Target, an IrrE N-terminal-like domain-containing protein: MLYEKLLNECAQCGIEVHELNLATKGLYCDNVIAISKRIETTVEKNCILAEELGHHYTSVGDILDQSKIENRKQEKKARGWAYQKLVGITKLIEAYKAGCRNRYELAEFLEVTEEFLQEAITYYKEKYGVYYQIDNYIIYFEPLGVFELT

Starting minibinder, 79 residues: MTTIYLEFRGRKLIIELADEYGEKLQQAFKDSEKEFYERQKREGKVKSPLQIGRELFAELLRLIIAFAEQVEKEEAANQ

Here is the predicted structure of the unmutated complex.
């Protein structure tokens, strides 16, 4: 399952992950991640854990160094990493080829919330514009679709 | 119930504890902060205020985690 794969990756990086009865959903600091037990679904936990793990990968050096990185920029970097990790371009193509045709089916296939999926699509539209071409595929981000060139 | 709140640069951690545990955790925070700053003096390394704050926040986070786990164990043992 995706959550277990993410936990294994955290362990390989020396990151402790703790699930606690917290009001806060998630937090990353200095190779420690806390995830709230109050999160009701595993798919939401996938999204939160990926975002916190994104802080690890996007904060090479000191993530709290005010001379180099603003908090807003760091949050955006971490979320961008998580979008690419869970809603990667190739995973979108794979989901489309598996028969997914709407946001609900895509989110279910990718094991993420619909909100996270929509945020990832918005992120890609800001990054690439209205479409992205790779190999024989064109991916449109508004409306979301995958088109195979033959 | 006591609400313990830890925040550093928009990173928030909130945990609710029975008052007895809340008092113990608050005392542990004071002790941990004191030892942290004494250790900084002994080591004498040059660190930015932000690096100092991050390291202290991480130590307090680990302290909260340990306390929360202990509370859960004690509550389970009383059932």
């Amino acid at each position: 399952m995706l959550y277990e794969k993410l936990l294994n990756e955290c362990a390989q990086c020396g990151i402790e992950v703790h699930e606690l009865n917290l009001a806060t959903k998630g937090l990353y600091c200095d190779n420690v991640i806390a995830i709230s037990k109050r999160i009701e679904t595993t798919v939401e936990k996938n999204c939160i854990l990926a975002e916190e793990l994104g802080h690890h990968y996007t904060s090479v050096g000191d993530i709290l160094d005010q001379s180099k990185i603003e908090n807003r920029k760091q949050e955006k970097k971490a979320r961008g990493w998580a979008y690419q990790k869970l809603v990667g371009i190739t995973k979108l193509i794979e989901a489309y080829k598996a028969g997914c045709r709407n946001r609900y089916e895509l989110a279910e296939f990718l094991e993420v919330t619909e909100e996270f999926l929509q945020e990832a699509i918005t992120y890609y539209k800001e990054k690439y514009g209205v479409y992205y071409q790779i190999d024989n595929y064109i991916i449109y981000f508004e409306p979301l679709g995958v088109f195979e060139l033959t | 119930m006591t609400t313990i709140y830890l925040e550093f640069r928009g990173r928030k951690l909130i945990i609710e504890l029975a008052d007895e545990y809340g008092e113990k955790l608050q005392q542990a925070f004071k002790d941990s902060e004191k030892e942290f700053y004494e250790r900084q003096k002994r080591e004498g390394k040059v660190k930015s205020p932000l690096q100092i704050g991050r390291e202290l926040f991480a130590e307090l986070l680990r302290l909260i985690i340990a306390f929360a786990e202990q509370v859960e164990k004690e509550e389970a043992a009383n059932q």

The binder's second strand runs along the target loop from Leu22 to Thr24. Its second helix crosses target strands bearing His18, Leu27, Cys29 and Val32, with the target's charged Glu16, Asp30 and Lys37 nearby. All structures and binding outcomes here are computed, and none is measured experimentally. Each candidate mutates the incumbent, the best binder so far.

## Candidate 1: R9K

Binder Arg9, in a loop, touches target Gln66 and hydrogen-bonds to Asn71. Is R9K worse at binding than the starting design?

Prediction: No, it is equivalent, and the start stays. Lysine keeps the backbone bond to target Asn71 and meets Asp65, suggesting that arginine's side-chain bond is dispensable.

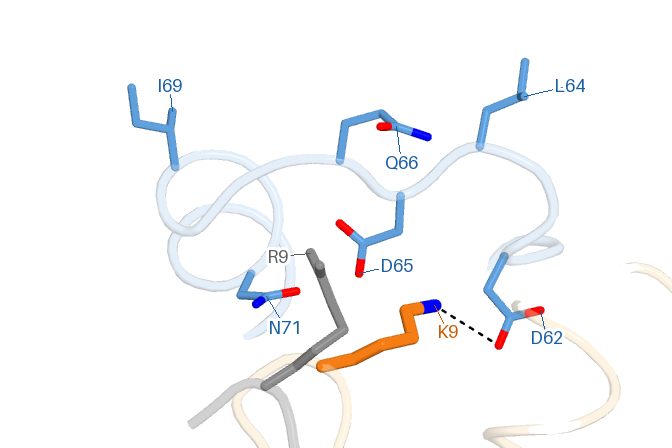
R9K near target Asp65, Gln66 and Asn71, with the old side chain gray, the new orange and target residues blue. The close-ups each come from a single predicted structure, whose polar contacts are dashed; only those that persist from model to model count as bonds in the text.

## Candidate 2: K12R/L61K

On the binder, strand residue Lys12 grazes target Thr24 and Leu27, while helix residue Leu61 rests against target Leu27 and Val32. Does K12R/L61K enhance binding?

Prediction: No, binding is greatly diminished, and no reliable pose emerges. Placing a charge against that hydrophobic patch is probably costly.

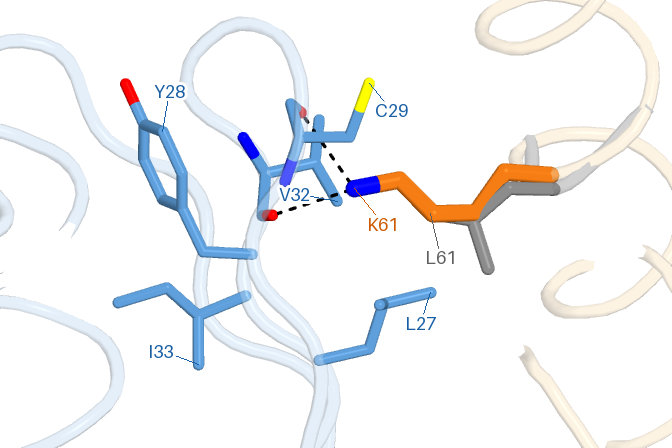
L61K beside target Leu27, Cys29 and Val32.

## Candidate 3: K12L/E72H

Binder Lys12 is peripheral, while Glu72, on the helix, forms a salt bridge with target Lys37. Which way does K12L/E72H move binding?

Prediction: Downward, binding deteriorates. The binder cannot be placed with confidence. Losing the salt bridge is a plausible cause, though neither mutation is isolated.

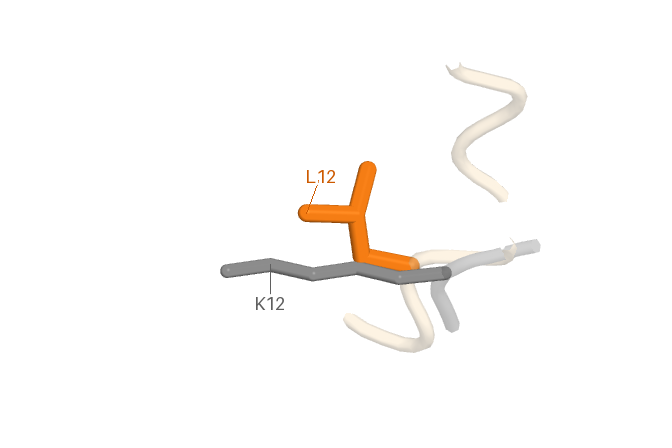
K12L, with no target residue close enough to draw.

## Candidate 4: L61Y

Binder Leu61 makes nonpolar contact with target Leu27 and Val32. Is L61Y worse at binding than the incumbent?

Prediction: No, it is far better and becomes the incumbent. Tyrosine keeps those contacts, reaches target Cys29 and hydrogen-bonds to the backbone of Leu27, Val32 and Ala34. Its ring appears to cover the hydrophobic patch while its hydroxyl satisfies backbone groups, which leucine's side chain cannot do.

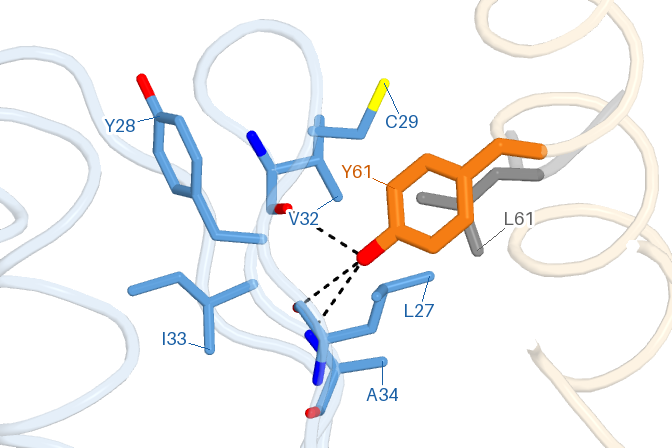
L61Y among target Leu27, Cys29, Val32 and Ala34.

## Candidate 5: R54K/Y61L

On the binder helix, Arg54 now only brushes target Ile63, Gln66 and Ser67, while Tyr61 bonds to the target backbone. Is binding enhanced by R54K/Y61L?

Prediction: No, it is sharply diminished. Lys54 touches target Asp30, and Leu61 retains only nonpolar contact with target Leu27 and Val32. Undoing the tyrosine gain probably explains much of the drop.

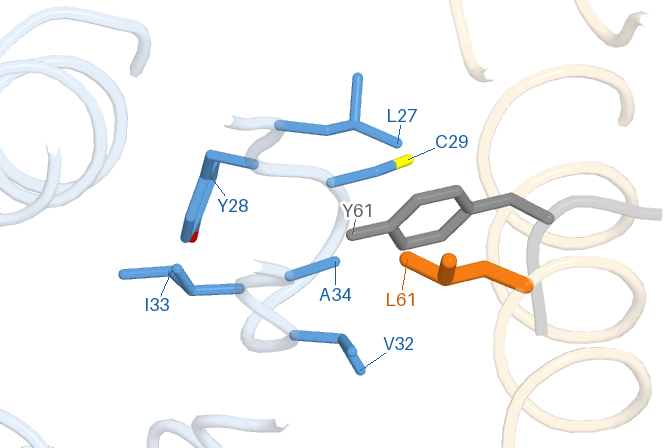
Y61L among target Leu27, Cys29, Val32 and Ala34.

## Candidate 6: K12R

Binder Lys12 scarcely reaches target Thr24 and Leu27. In which direction, if any, does K12R alone shift binding?

Prediction: No directional change, so lysine stays. Arg12 bonds to target Thr24 through its own backbone. This tolerance points to L61K as the likely problem in candidate 2.

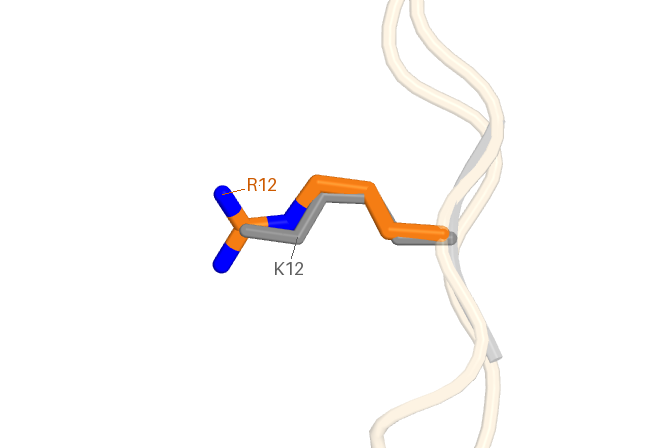
K12R, with no target residue within drawing range.

## Candidate 7: E69S

Binder Glu69, on the helix, hydrogen-bonds to target His18 and lies against His18 and Leu20. Does E69S bind worse than the incumbent?

Prediction: No, it is equivalent and is not adopted. Serine keeps the bond to target His18, while contacts along the binder strand shift. A negative charge seems unnecessary here.

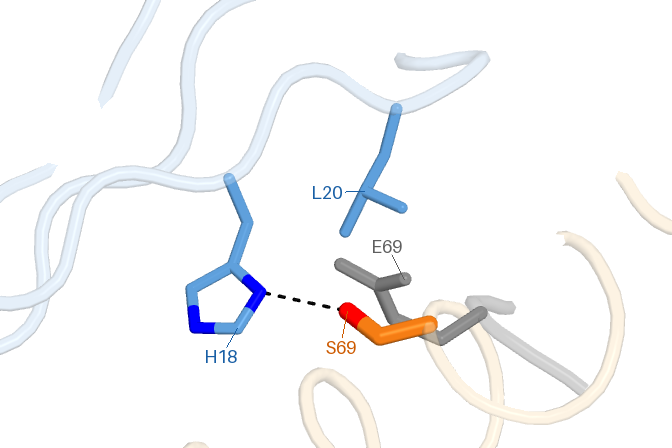
E69S beside target His18 and Leu20.

## Candidate 8: L13W/E72W

Binder Leu13, on the strand, nestles against target Leu22 and Leu27. Binder Glu72 engages target Leu20, the Asn21 backbone and Lys37. Does L13W/E72W enhance binding?

Prediction: No, it is greatly diminished, with no dependable pose. Tryptophan could crowd the strand at 13 or forfeit the charge pairing at 72, and the effects cannot be separated.

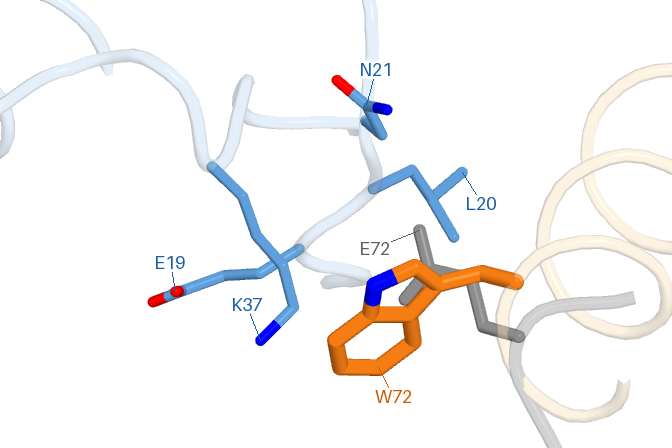
E72W near target Leu20, Asn21 and Lys37.

## Candidate 9: F8V/L13K

Binder Phe8, on the first strand, has no lasting target contact, while Leu13 meets target Leu22 and Leu27. Which way does binding go with F8V/L13K?

Prediction: Steeply downward, and the pose is uncertain. Lysine is probably a poor partner for leucines, and shrinking Phe8 may also disturb the binder's fold.

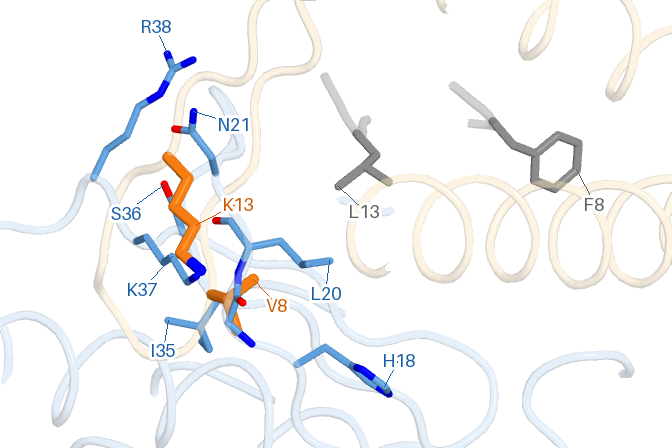
F8V/L13K laid onto the earlier design's pose, with target His18, Leu20, Lys37 and Arg38.

## Candidate 10: R9N/A68W

Binder Arg9 bonds through its backbone to target Asn71, and binder Ala68, on the helix, touches target Leu20. Is R9N/A68W a worse binder than the incumbent?

Prediction: Yes, far worse. Asn9 adds contact with target Asn71 and Trp68 still meets target Leu20, but binder Ile65 loses Leu20 and binder Arg62 loses its salt bridge to target Glu16. The bulky ring may displace the helix, although R9N could contribute.

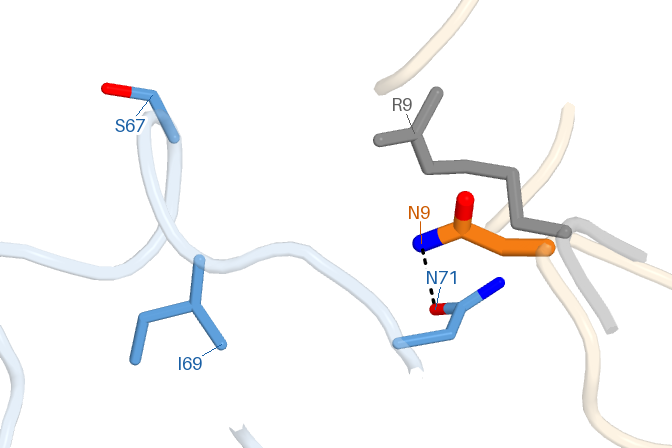
R9N near target Ser67, Ile69 and Asn71.

## Candidate 11: L13Q

Binder Leu13 has nonpolar partners in target Leu22 and Leu27. Is binding enhanced by L13Q?

Prediction: No, it is diminished. Glutamine keeps target Leu22 and hydrogen-bonds to Thr24 but gives up Leu27, and binder Tyr61 loses its bond to target Val32. The new polar contact apparently cannot repay the lost hydrophobic fit.

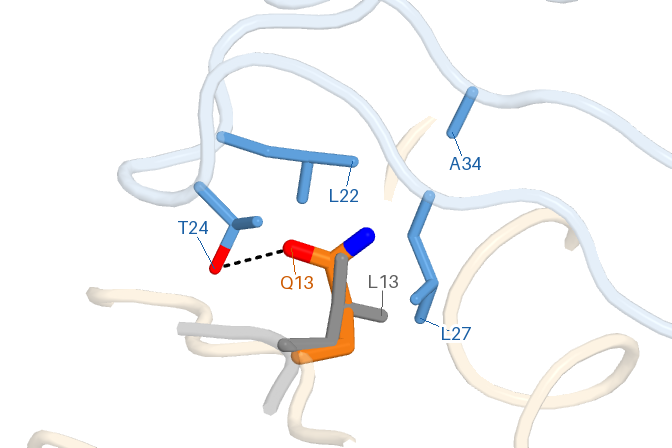
L13Q among target Leu22, Thr24 and Leu27.

## Candidate 12: E72V

Binder Glu72 leans on target Leu20, hydrogen-bonds to the Asn21 backbone and pairs with Lys37. In which direction does E72V take binding?

Prediction: Downward, by a large margin. Valine makes no persistent target contact, and binder Arg62 loses its salt bridge to target Glu16. Glutamate's reach and charge likely secure this end of the helix.

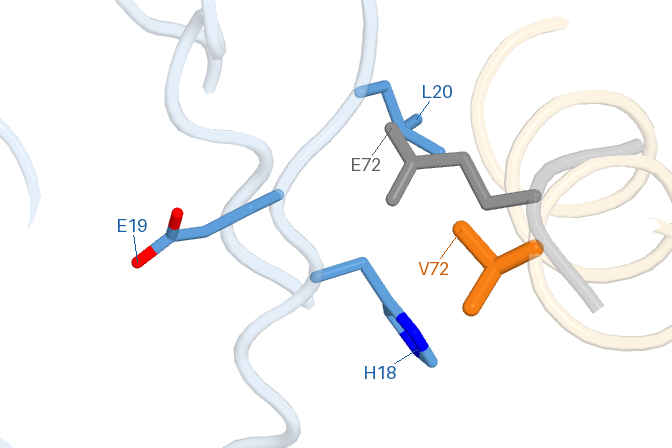
E72V near target His18, Glu19 and Leu20, with the old binder laid onto the new pose.

## Candidate 13: E69L

Binder Glu69 touches target His18 and Leu20, hydrogen-bonding to the histidine. Is E69L worse at binding than the incumbent?

Prediction: No, it is equivalent, and glutamate stays. Leucine touches both residues without the hydrogen bond. Together with E69S, this suggests that either polar or nonpolar contact suffices.

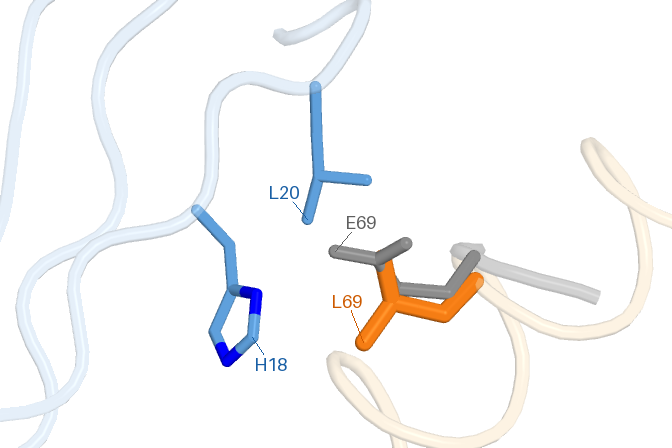
E69L beside target His18 and Leu20.

## Candidate 14: R54L

Binder Arg54 has only glancing contact with target Ile63, Gln66 and Ser67. Does R54L enhance binding?

Prediction: No, it is greatly diminished, and no trustworthy pose results. Arginine's faint contacts do not explain so large a loss.

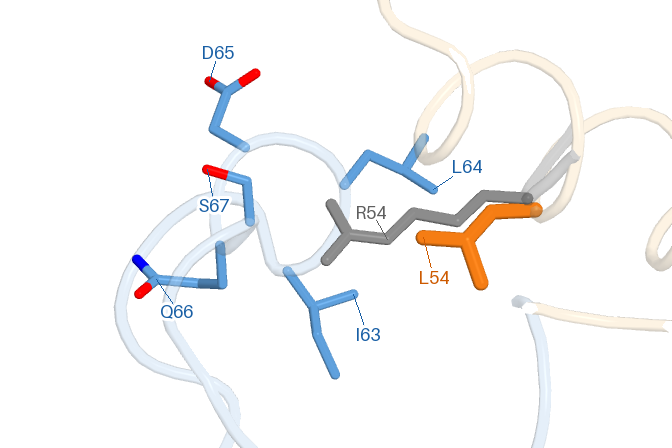
R54L laid onto the earlier design's pose, near target Ile63, Gln66 and Ser67.

## Candidate 15: Q51R/R54Y

On the binder helix, Gln51 has no stable target partner, and Arg54 skims the region around target Ile63. Which way does Q51R/R54Y move binding?

Prediction: Upward, binding improves, and this becomes the incumbent. Tyr54 settles against target Cys29 and Ile63, while Arg51 only grazes target Leu64. The ring may span a gap that leucine cannot, but neither mutation is tested alone, so the credit belongs to the pair.

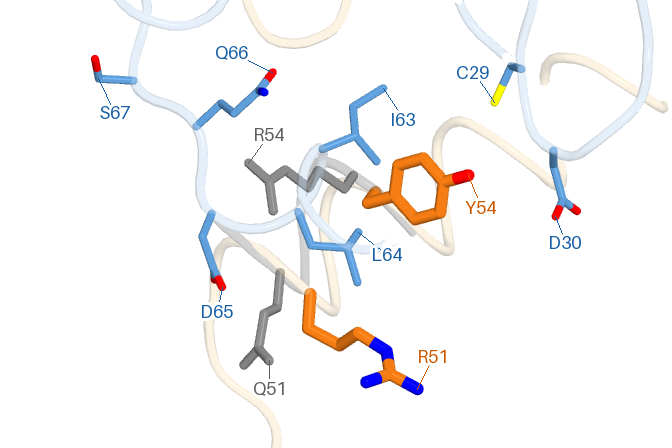
Q51R/R54Y near target Cys29, Ile63 and Leu64.

## Candidate 16: L13M/Y61M

Binder Leu13 now touches target Leu22, Thr24 and Leu27, while binder Tyr61 bonds to the backbone of target Leu27, Val32 and Ala34. Does L13M/Y61M bind worse than the incumbent?

Prediction: Yes, it is worse. Met13 keeps both target leucines, and Met61 touches target Leu27 and Val32 without hydrogen bonds. The missing hydroxyl is a likely cause.

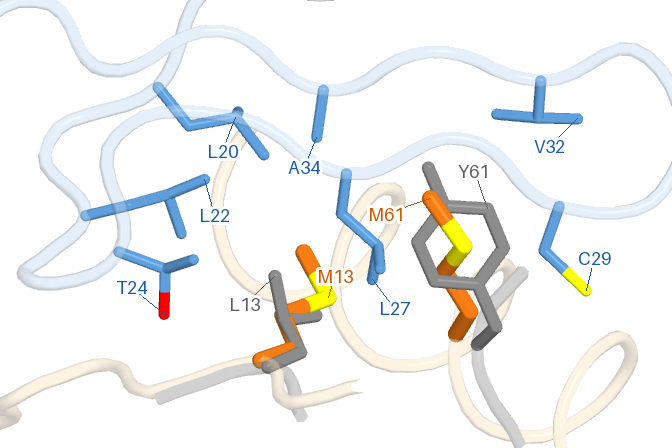
L13M/Y61M among target Leu22, Thr24, Leu27 and Val32.

## Candidate 17: L13W/I15V

On the binder strand, Leu13 and Ile15 both meet target Leu22, and Leu13 also reaches target Thr24 and Leu27. Is binding enhanced by L13W/I15V?

Prediction: No, it is severely diminished, leaving the pose unresolved. Both candidates with Trp13 fare badly, which suggests crowding, though each carries another mutation.

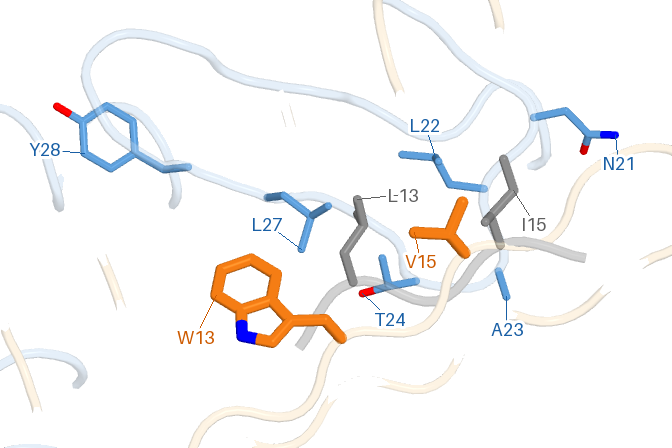
L13W/I15V beside target Leu22, Thr24 and Leu27.

## Candidate 18: Y61M

Binder Tyr61 combines bonds to the target backbone with contact on target Leu27, Cys29, Val32 and Ala34. In which direction does Y61M alone shift binding?

Prediction: Downward, binding deteriorates. Methionine retains only nonpolar contact with target Leu27 and Val32, and a new bond from binder Tyr54 to the target Asp30 backbone apparently does not compensate. This mutation could by itself account for candidate 16.

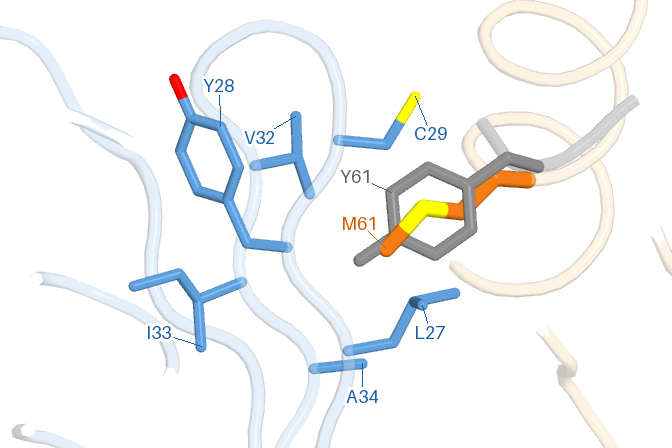
Y61M among target Leu27, Cys29, Val32 and Ala34.

## What the target wants

The best design is candidate 15, carrying Q51R/R54Y/L61Y: MTTIYLEFRGRKLIIELADEYGEKLQQAFKDSEKEFYERQKREGKVKSPLRIGYELFAELYRLIIAFAEQVEKEEAANQ

It is predicted to bind far better than the start, with a confidently modelled interface.

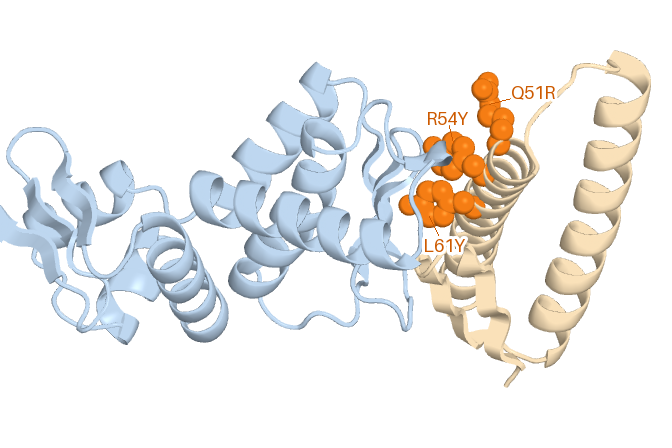
The final complex, with the target pale blue, the binder pale orange and side chains that differ from the start as orange spheres.

The predictions favor tyrosine at binder position 61, offering a ring to the target's hydrophobic patch and a hydroxyl to its backbone. They also favor a medium-sized nonpolar residue such as leucine at 13, glutamate at 72 opposite target Lys37, and Tyr54 together with Arg51. Backbone pairing from binder Ile14 and salt bridges from binder Glu16 and Arg62 support the modelled interface, although no candidate varies them.

Binder position 69 accepts serine or leucine, and positions 9 and 12 accept either lysine or arginine. The predictions argue against replacing Tyr61 or Glu72, putting leucine at 54 or making 13 polar. Less certainly, since the evidence comes from paired mutations, they also disfavor tryptophan at 13 or 68.